Designing a nanobody against the ketoreductase Nor-1

The binder covered a surface of the aflatoxin biosynthesis ketoreductase Nor-1 built mostly from loops, with small contributions from a helix and a strand. It was a nanobody, a single antibody domain of 120 residues with three binding loops, CDR1, CDR2 and CDR3.

Target sequence: MAPRVVLITGANRGLGLELAQRYLAEPDHILIAAIRDPSPARTASLTSAPMGQGTRLVVVNYEAAVEKSPFDAVKSLEADHGIEHLDIVVANAALASEFPAIKDVKRGSMLEHYTVNVVSIVELYRATRPLLEKAWGLSRPRSPVFATMGSGAGTLTRQPVVPNGVYGASKAAAHWYSQRINIEEEWLSSPVIDPGWVQTEMGDLAAETWGMGKAPTTVKESCDGMFTVLNDSESKAKFGGKMVLYTGEIQAW

Starting nanobody: QVQLVESGGGLVQAGGSLRLSCAASGSTRIFFSMGWYRQAPGKQREVVATSYDFGPTSYADSVKGRFTISRDNDKNTVDLQMNNLKPEDTADYYCRAVYVSSSNKPYDYWGQGTQVTVSS

Predicted structure:
């Protein structure tokens, strides 16, 4: 039987790592960790993780800010690792370096967040699309998944009252592209998954900025929920084209 | 000046229910968070529940499943529904609101407190 093949960007820390470890624990999987500048130190948590029977880890270099990087990564997966299909791709790599009010945004920061949080997701989709389509040929009527890690902070109808000038807008744009991909690809399930406000480096930085200490949601709670949502997203009718909180609740845009 | 006024405290038997309410006056601002804290005699003040402008509500483990926080931004109120009350819930209950400025500076506001006594 062909293994389930899951690619996660930013898989060496935070939510990406916790999701990756859950897939590594499953039998008969290939977990592809797409990581910037991989090294033994940066991959230690992945290589030491419990591993299901017949499951293996593949690490590939991926840098969201570099146009060719996702295409080079897919080429390496095919040529050097024998990867012939992708069942689930999780676009998790993101940038959240500041939260300015609109009157204080800087052009460079806006472009940087857009490059990493929007352009890179579209490039990752384009690079991985041929392997996702091959999975459709193997697994129909079960849809392959291209999941975008979203944020409630990037919604248009539920904007936070705190300053959010660069990150929020970049996530709103990413959400738009996820919906377009789902519409244009009848065989592909393209959900946006909202992890909530989680106790990661990114989530705790936001909490500190706003005087709250720690973010309200644990990594375990979020990732257990998102693992279920990702697997259920292979039913396009259920979650494709929607924003889904880690609890499974469908969210307004 | 922002003022937080709590109400709804009192004496109740174990297993009973109370609803606390907190109203913010003196501001048209929408607060980033509103929540409830409590302080039992001889103990440190602890968080009970927090409602954020966005993101999930949070609860202390000791009240999860029994207490429900709700918030109305139009009225600038936050309520705490307390069900299945236990003697260990006896405390002064305080409302807290946090405003975050356009410069990302947080400002804390606290109410005067309301007493909850749960008899066995």
């Amino acid at each position: 039987m062909a293994p389930r093949v899951v690619l996660i960007t930013g898989a060496n820390r935070g939510l990406g790592l916790e999701l990756a470890q859950r897939y590594l624990a499953e039998p008969d999987h290939i977990l592809i960790a797409a990581i910037r500048d991989p090294s033994p130190a940066r991959t230690a948590s992945l290589t030491s993780a419990p591993m299901g029977q017949g499951t293996r880890l593949v690490v590939v270099n991926y840098e969201a800010a570099v146009e060719k990087s996702p295409f080079d990564a897919v080429k390496s997966l095919e040529a050097d690792h024998g990867i012939e299909h992708l069942d689930i791709v999780v676009a998790n790599a993101a940038l959240a370096s500041e939260f300015p009010a609109i009157k204080d945004v800087k052009r460079g920061s806006m472009l940087e967040h857009y490059t990493v949080n929007v352009v890179s997701i579209v490039e990752l989709y384009r690079a991985t699309r041929p392997l996702l389509e091959k999975a459709w040929g193997l697994s129909r009527p079960r849809s392959p998944v291209f999941a975008t890690m979203g944020s409630g902070a990037g919604t248009l109808t539920r904007q936070p009252v705190v300053p959010n000038g660069v990150y929020g807008a970049s996530k709103a744009a990413a959400h738009w592209y996820s919906q377009r991909i789902n519409i244009e690809e009848e065989w592909l399930s393209s959900p946006v998954i909202d992890p909530g406000w989680v106790q990661t480096e990114m989530g705790d930085l936001a909490a500190e900025t706003w005087g709250m200490g720690k973010a309200p949601t644990t990594v375990k709670e979020s990732c257990d929920g998102m693992f279920t949502v990702l697997n259920d997203s292979e039913s396009k009718a259920k979650f494709g084209g929607k924003m889904v909180l880690y609890t499974g609740e469908i969210q307004a845009w | 000046q922002v003022q937080l006024v709590e109400s709804g405290g009192g004496l109740v038997q174990a297993g009973g229910s109370l609803r606390l309410s907190c109203a913010a006056s003196g501001s048209t601002r929408i607060f980033f968070s509103m929540g409830w804290y409590r302080q039992a005699p001889g103990k440190q003040r602890e968080v009970v529940a927090t409602s954020y402008d966005f993101g999930p509500t949070s609860y202390a483990d000791s009240v999860k499943g029994r207490f429900t926080i709700s918030r109305d931004n139009d009225k600038n109120t936050v309520d705490l529904q307390m069900n299945n009350l236990k003697p260990e819930d006896t405390a002064d209950y305080y409302c807290r609101a946090v405003y975050v400025s356009s410069s990302n500076k947080p400002y804390d506001y606290w109410g005067q407190g309301t007493q909850v006594t749960v008899s066995s």

Numbering runs sequentially along each chain and follows no antibody scheme. Structures and outcomes were computed rather than measured, each mutation's effect being inferred from how a predictive model rated the interface. Every round mutated the reference, the best design so far, and was compared with it.

Round 1 introduced Y52F in CDR2 and S102G in CDR3, and the variant ranked lower. The binder's Tyr52 had rested against target Trp197, Met212 and Pro216, while its Ser102 only grazed the target loop around Ala101. The mutations removed two hydroxyls and made CDR3 more flexible, but the variant could not be placed reliably, so the cause stayed unclear.

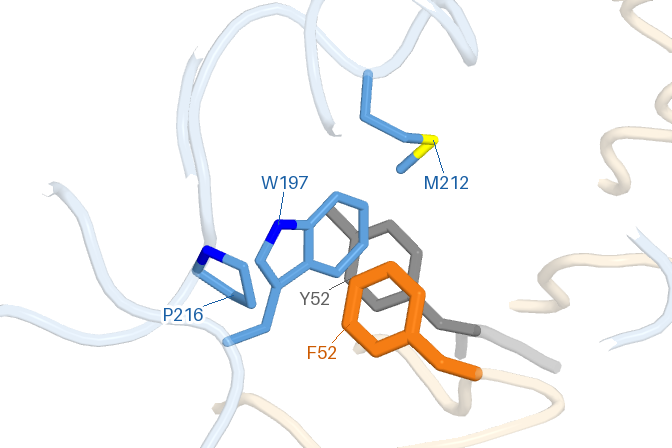
Y52F beside Trp197, Met212 and Pro216, with the old side chain in gray, the new one in orange and target residues in blue. Dashes in these pictures mark polar contacts in a single prediction; the text counts only contacts that most of the models share.

Round 2 paired F32I in CDR1 with D53Y in CDR2, and was predicted to bind far worse. The binder's Phe32 had lain against a hydrophobic cluster of target Val162, Trp197, Trp210 and Met212, and its Asp53 had hydrogen-bonded to the backbone of target Val161. No dependable pose emerged. Isoleucine may have filled the cluster less well than a flat ring, although the other mutation could also have contributed.

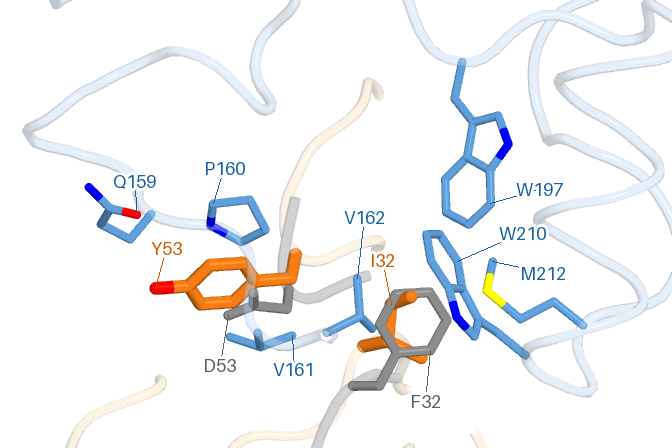
F32I and D53Y near target Val161, Val162, Trp197, Trp210 and Met212.

In round 3, F32Y came with V100L in CDR3, and the design ranked much lower. The binder's Phe32 and Val100 had both contacted target Val162 and Trp210. Adding a hydroxyl to one and length to the other may have crowded this shared hydrophobic space, but the new pose was too uncertain to tell.

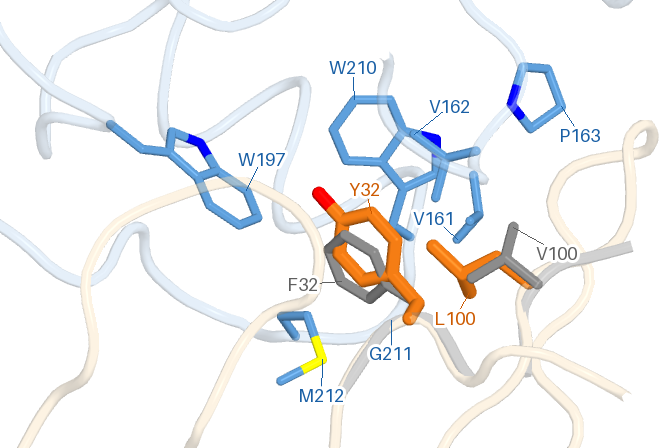
F32Y and V100L, laid onto the earlier design's pose, near target Val162, Trp197, Trp210 and Met212.

Round 4 combined D53F and G55I in CDR2 with S102T, and was predicted to bind far better. At binder position 53, phenylalanine gave up the hydrogen bond to target Val161 but lay against both that residue and Arg158. The new Ile55 reached target Trp197, where glycine had made no lasting contact, and Thr102 settled against target Ala101.

Neighboring binder residues changed partners too. Phe54 left target Trp210, gaining contact with Gly152 and a backbone hydrogen bond to Arg158. The binder's Pro56 met target Leu245, while its Tyr52 lost Pro216. Burying more nonpolar surface around CDR2 plausibly explained the gain, though no single mutation could be credited. All three were carried into the new reference.

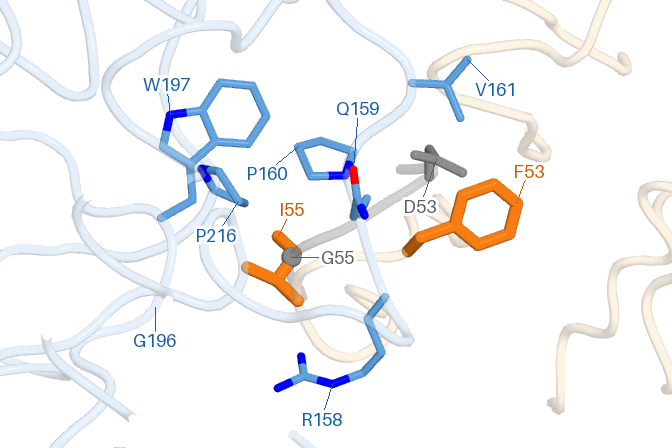
D53F and G55I near target Arg158, Val161, Gly196 and Trp197.

Round 5 tried F31D in CDR1 with F54W in CDR2, and ranked far below the new reference. The binder's Phe31 had only brushed target Val161. Its Phe54, however, had fitted among target Gly152, Ala153, Pro160 and Trp197, with its backbone hydrogen-bonded to Arg158. Tryptophan may have been too large there, or the new charge unwelcome near a valine; the model offered no reliable arrangement to decide between them.

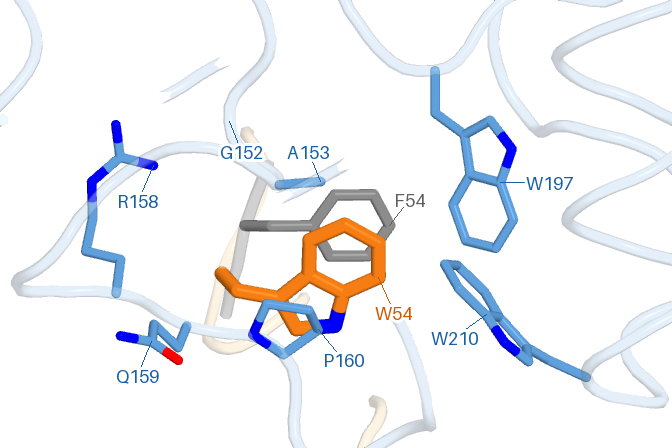
F54W among target Gly152, Ala153, Arg158, Pro160 and Trp197.

Round 6 made F32M and, in CDR3, P106M, and predicted binding was much worse. In the reference, binder Phe32 touched target Val161 as well as its original cluster, and binder Pro106 leaned on target Trp210 and Gly211. Two rigid rings became flexible chains, which may have loosened the fit around Trp210, although the variant's position was unresolved.

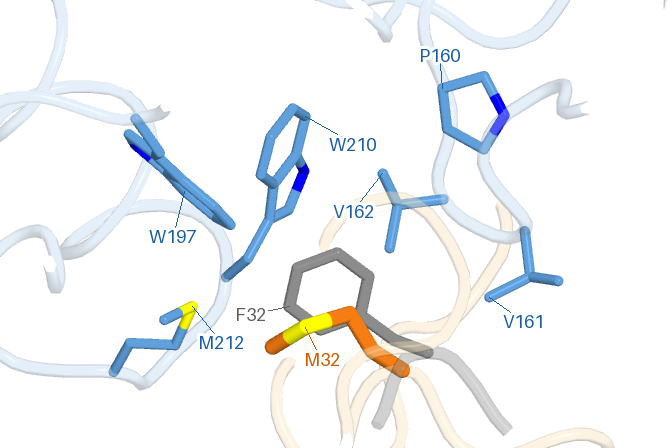
F32M near target Val161, Val162, Trp197, Trp210 and Met212.

With Y52I, F54W and T102V, round 7 ranked far lower. The binder's Ile52 still met target Trp197 and Met212, but its Trp54 lay against only Arg158 and Pro160, losing Gly152, Ala153, Trp197 and the backbone hydrogen bonds. This suggested that the larger ring could not sit where phenylalanine had. In CDR3, Val102 merely skimmed target Ala101, and Val98 lost contact with target Met212.

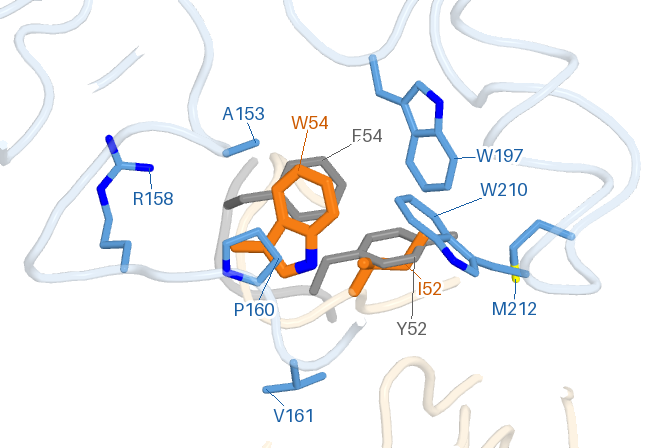
F54W and Y52I near target Arg158, Pro160, Trp197 and Met212.

Round 8 brought S58I in CDR2 together with R96V and V100D in CDR3, and was also expected to bind far worse. The binder's Ser58 had scarcely reached target Pro216, but its Arg96 had donated a hydrogen bond to the backbone of target Gly211, which a valine side chain cannot do. Aspartate also put a charge where Val100 had met target Val162 and Trp210. Either could have been costly, and no trustworthy pose was available to separate them.

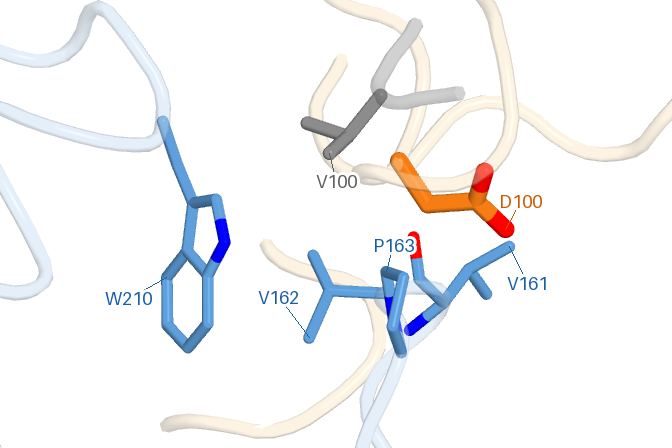
V100D, laid onto the earlier design's pose, near target Val162 and Trp210.

In round 9, F32L and Y52F produced a large drop in rank. The binder's Leu32 kept target Val162 and Met212 but lost Val161 and both tryptophans, Trp197 and Trp210. Its Phe52 retained the tyrosine's contacts and added target Pro216, while its Phe54 slipped off Gly152. The losses at position 32 suggested that hydrophobicity alone was insufficient without a ring broad enough to span the cluster.

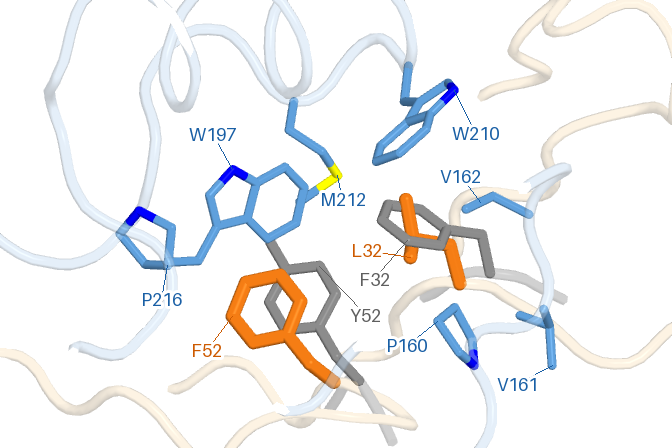
F32L and Y52F near target Val162, Trp197, Trp210, Met212 and Pro216.

Round 10 changed adjacent CDR2 residues, F53M and F54P, and was predicted to bind much worse. The binder's Met53 held target Val161 but not Arg158. Its Pro54 touched only target Arg158 and Pro160, and the backbone hydrogen bonds disappeared. Proline is short, restricts the backbone and has no amide hydrogen to donate, all of which could have hurt here. Binder Tyr52 regained target Pro216, evidently without compensating.

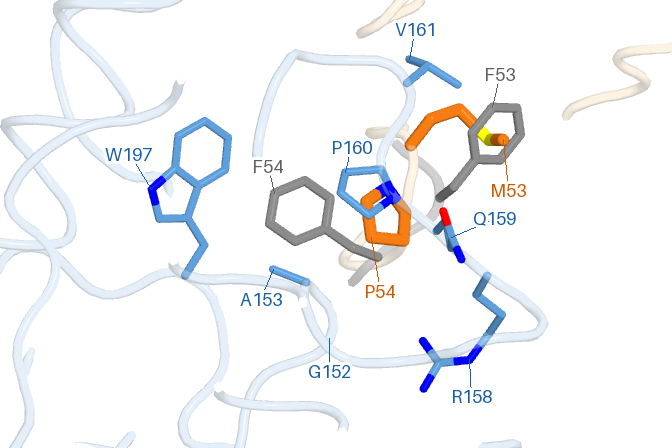
F54P and F53M near target Gly152, Arg158, Pro160, Val161 and Trp197.

Round 11 introduced S33A in CDR1 and T57P in CDR2, and ranked higher. The binder's Ala33 contacted target Met212 just as serine had, and neither residue at binder position 57 made steady contact with the target, so the contacts did not explain the gain. A methyl group may suit methionine better than a hydroxyl does, or proline may have steadied CDR2. Both mutations were kept, and this design became the reference.

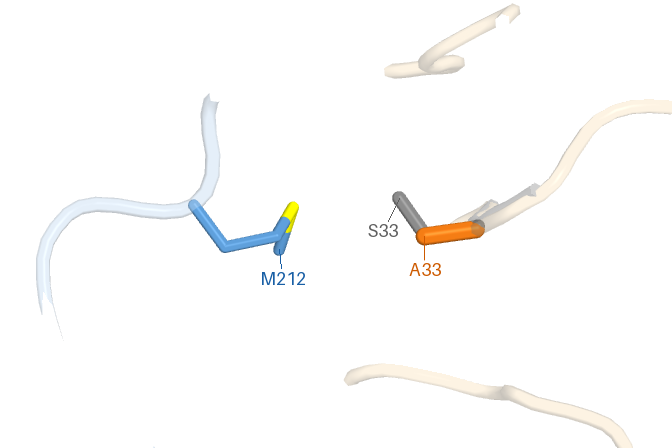
S33A beside target Met212.

Round 12 tested F32W with F53V, and fell far below that reference. The binder's Trp32 kept all of phenylalanine's partners and even added a hydrogen bond to the backbone of target Trp210. CDR2, however, lost ground: Val53 no longer reached target Arg158, Phe54 lost a backbone hydrogen bond to it, and Ile55 left target Gly196. Binder Thr102 also parted from target Ala101. The bigger ring, the smaller valine or both may have unseated the loops, so an added hydrogen bond was no guarantee of progress.

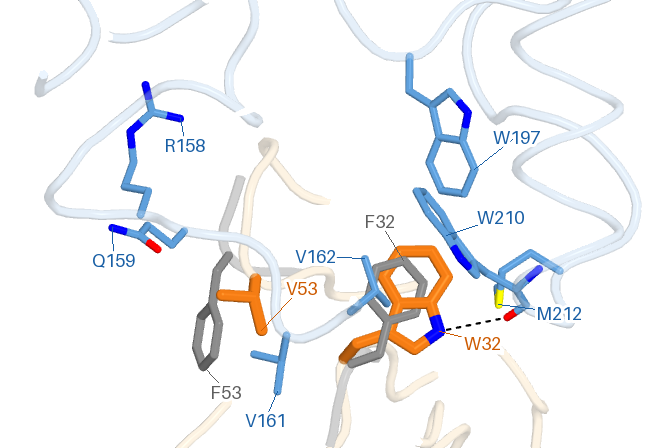
F32W and F53V near target Arg158, Val161, Trp197, Trp210 and Met212.

Round 13 placed V98W, V100F and T102H in CDR3, and the modelled binding was far worse. The binder's Val98 had touched target Met212, its Val100 had touched Val162 and Trp210, and its Thr102 had touched Ala101. Replacing these compact side chains with rings probably demanded more room than existed, though the model could not settle on a pose.

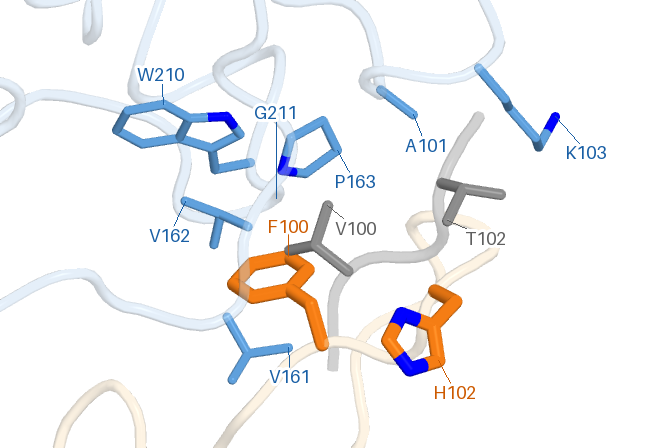
V100F and T102H near target Ala101, Val162, Pro163 and Trp210.

Round 14 combined I30L and F32M in CDR1 with Y52W, and ranked lower. The binder's Leu30 preserved isoleucine's contact with target Val161. Its Met32, like leucine earlier, kept only target Val162 and Met212, again suggesting that a flexible chain could not replace the ring. In CDR2, Trp52 added target Pro216 and Phe53 added target Gln159, but Phe54 lost a backbone hydrogen bond to target Arg158.

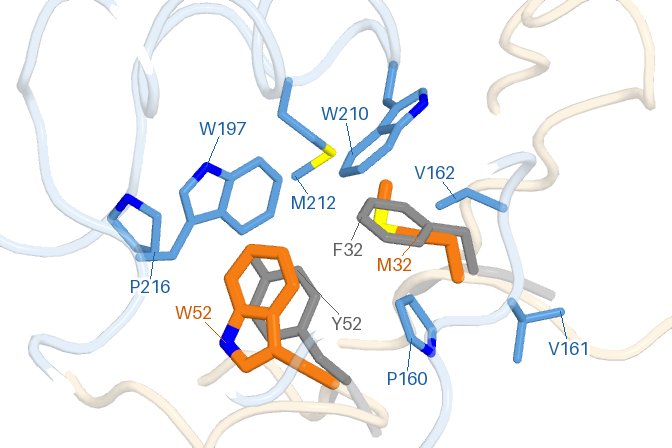
F32M and Y52W near target Val162, Trp197, Trp210, Met212 and Pro216.

Round 15, with I30V, V98L and T102Y, was predicted to bind worse. The binder's Val30 and Leu98 kept their respective target partners, Val161 and Met212, while its Tyr102 lay on target Pro163 instead of Ala101. Elsewhere, binder Phe32 lost target Val161, binder Ala33 lost target Met212, and binder Phe54 again lost a backbone hydrogen bond to target Arg158. Changes in side-chain size seemed to have disturbed the fit well beyond the mutated positions.

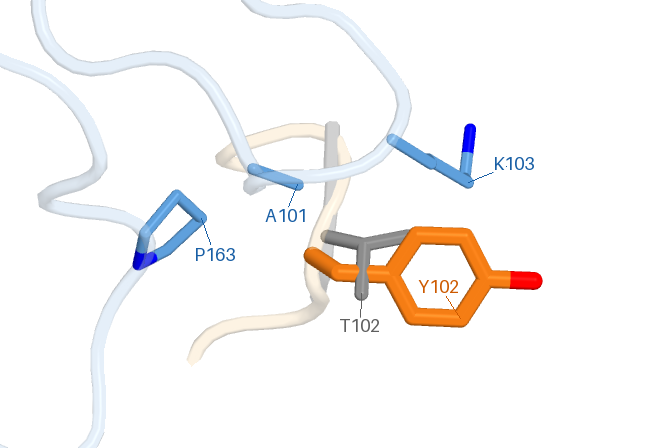
T102Y near target Ala101, Lys103 and Pro163.

The best design was therefore the one from round 11, carrying S33A, D53F, G55I, T57P and S102T. It ranked far higher than the start, although its predicted interface was only moderately confident.

Final nanobody: QVQLVESGGGLVQAGGSLRLSCAASGSTRIFFAMGWYRQAPGKQREVVATSYFFIPPSYADSVKGRFTISRDNDKNTVDLQMNNLKPEDTADYYCRAVYVSTSNKPYDYWGQGTQVTVSS

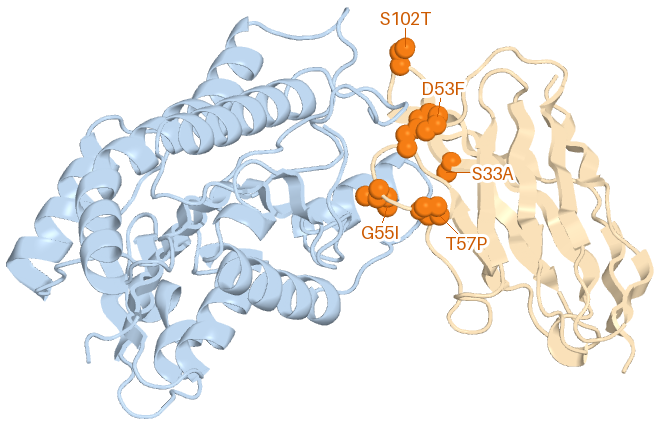
The whole final complex, with the target in pale blue, the binder in pale orange and side chains that differ from the start as orange spheres.

For this target, the predictions favored a closely fitted hydrophobic surface, with the caution that mutations were always tested in groups. The binder's Phe32 spanned target Val161, Val162, Trp197, Trp210 and Met212, while its Phe54 fitted beside target Gly152, Ala153 and Pro160 and hydrogen-bonded through its backbone to Arg158. Every variant replacing either phenylalanine ranked lower. The preferred CDR2 also had an aromatic ring at 53 against target Arg158 and Val161, isoleucine at 55 against Trp197, tyrosine at 52 and proline at 57.

Elsewhere on the binder, the predictions favored compact side chains: Ala33 and Val98 against target Met212, Val100 and Pro106 against Trp210, and Thr102 against Ala101. Polar anchoring came from binder Arg96, bonded to the backbone of target Gly211, and from the never-mutated binder Asn104, bonded to target Trp210 and the backbone of Phe99. The changes to avoid, on these predictions, were resizing the rings at binder positions 32 and 54, putting bulky rings or a buried charge into CDR3, and weakening the backbone pairing with target Arg158.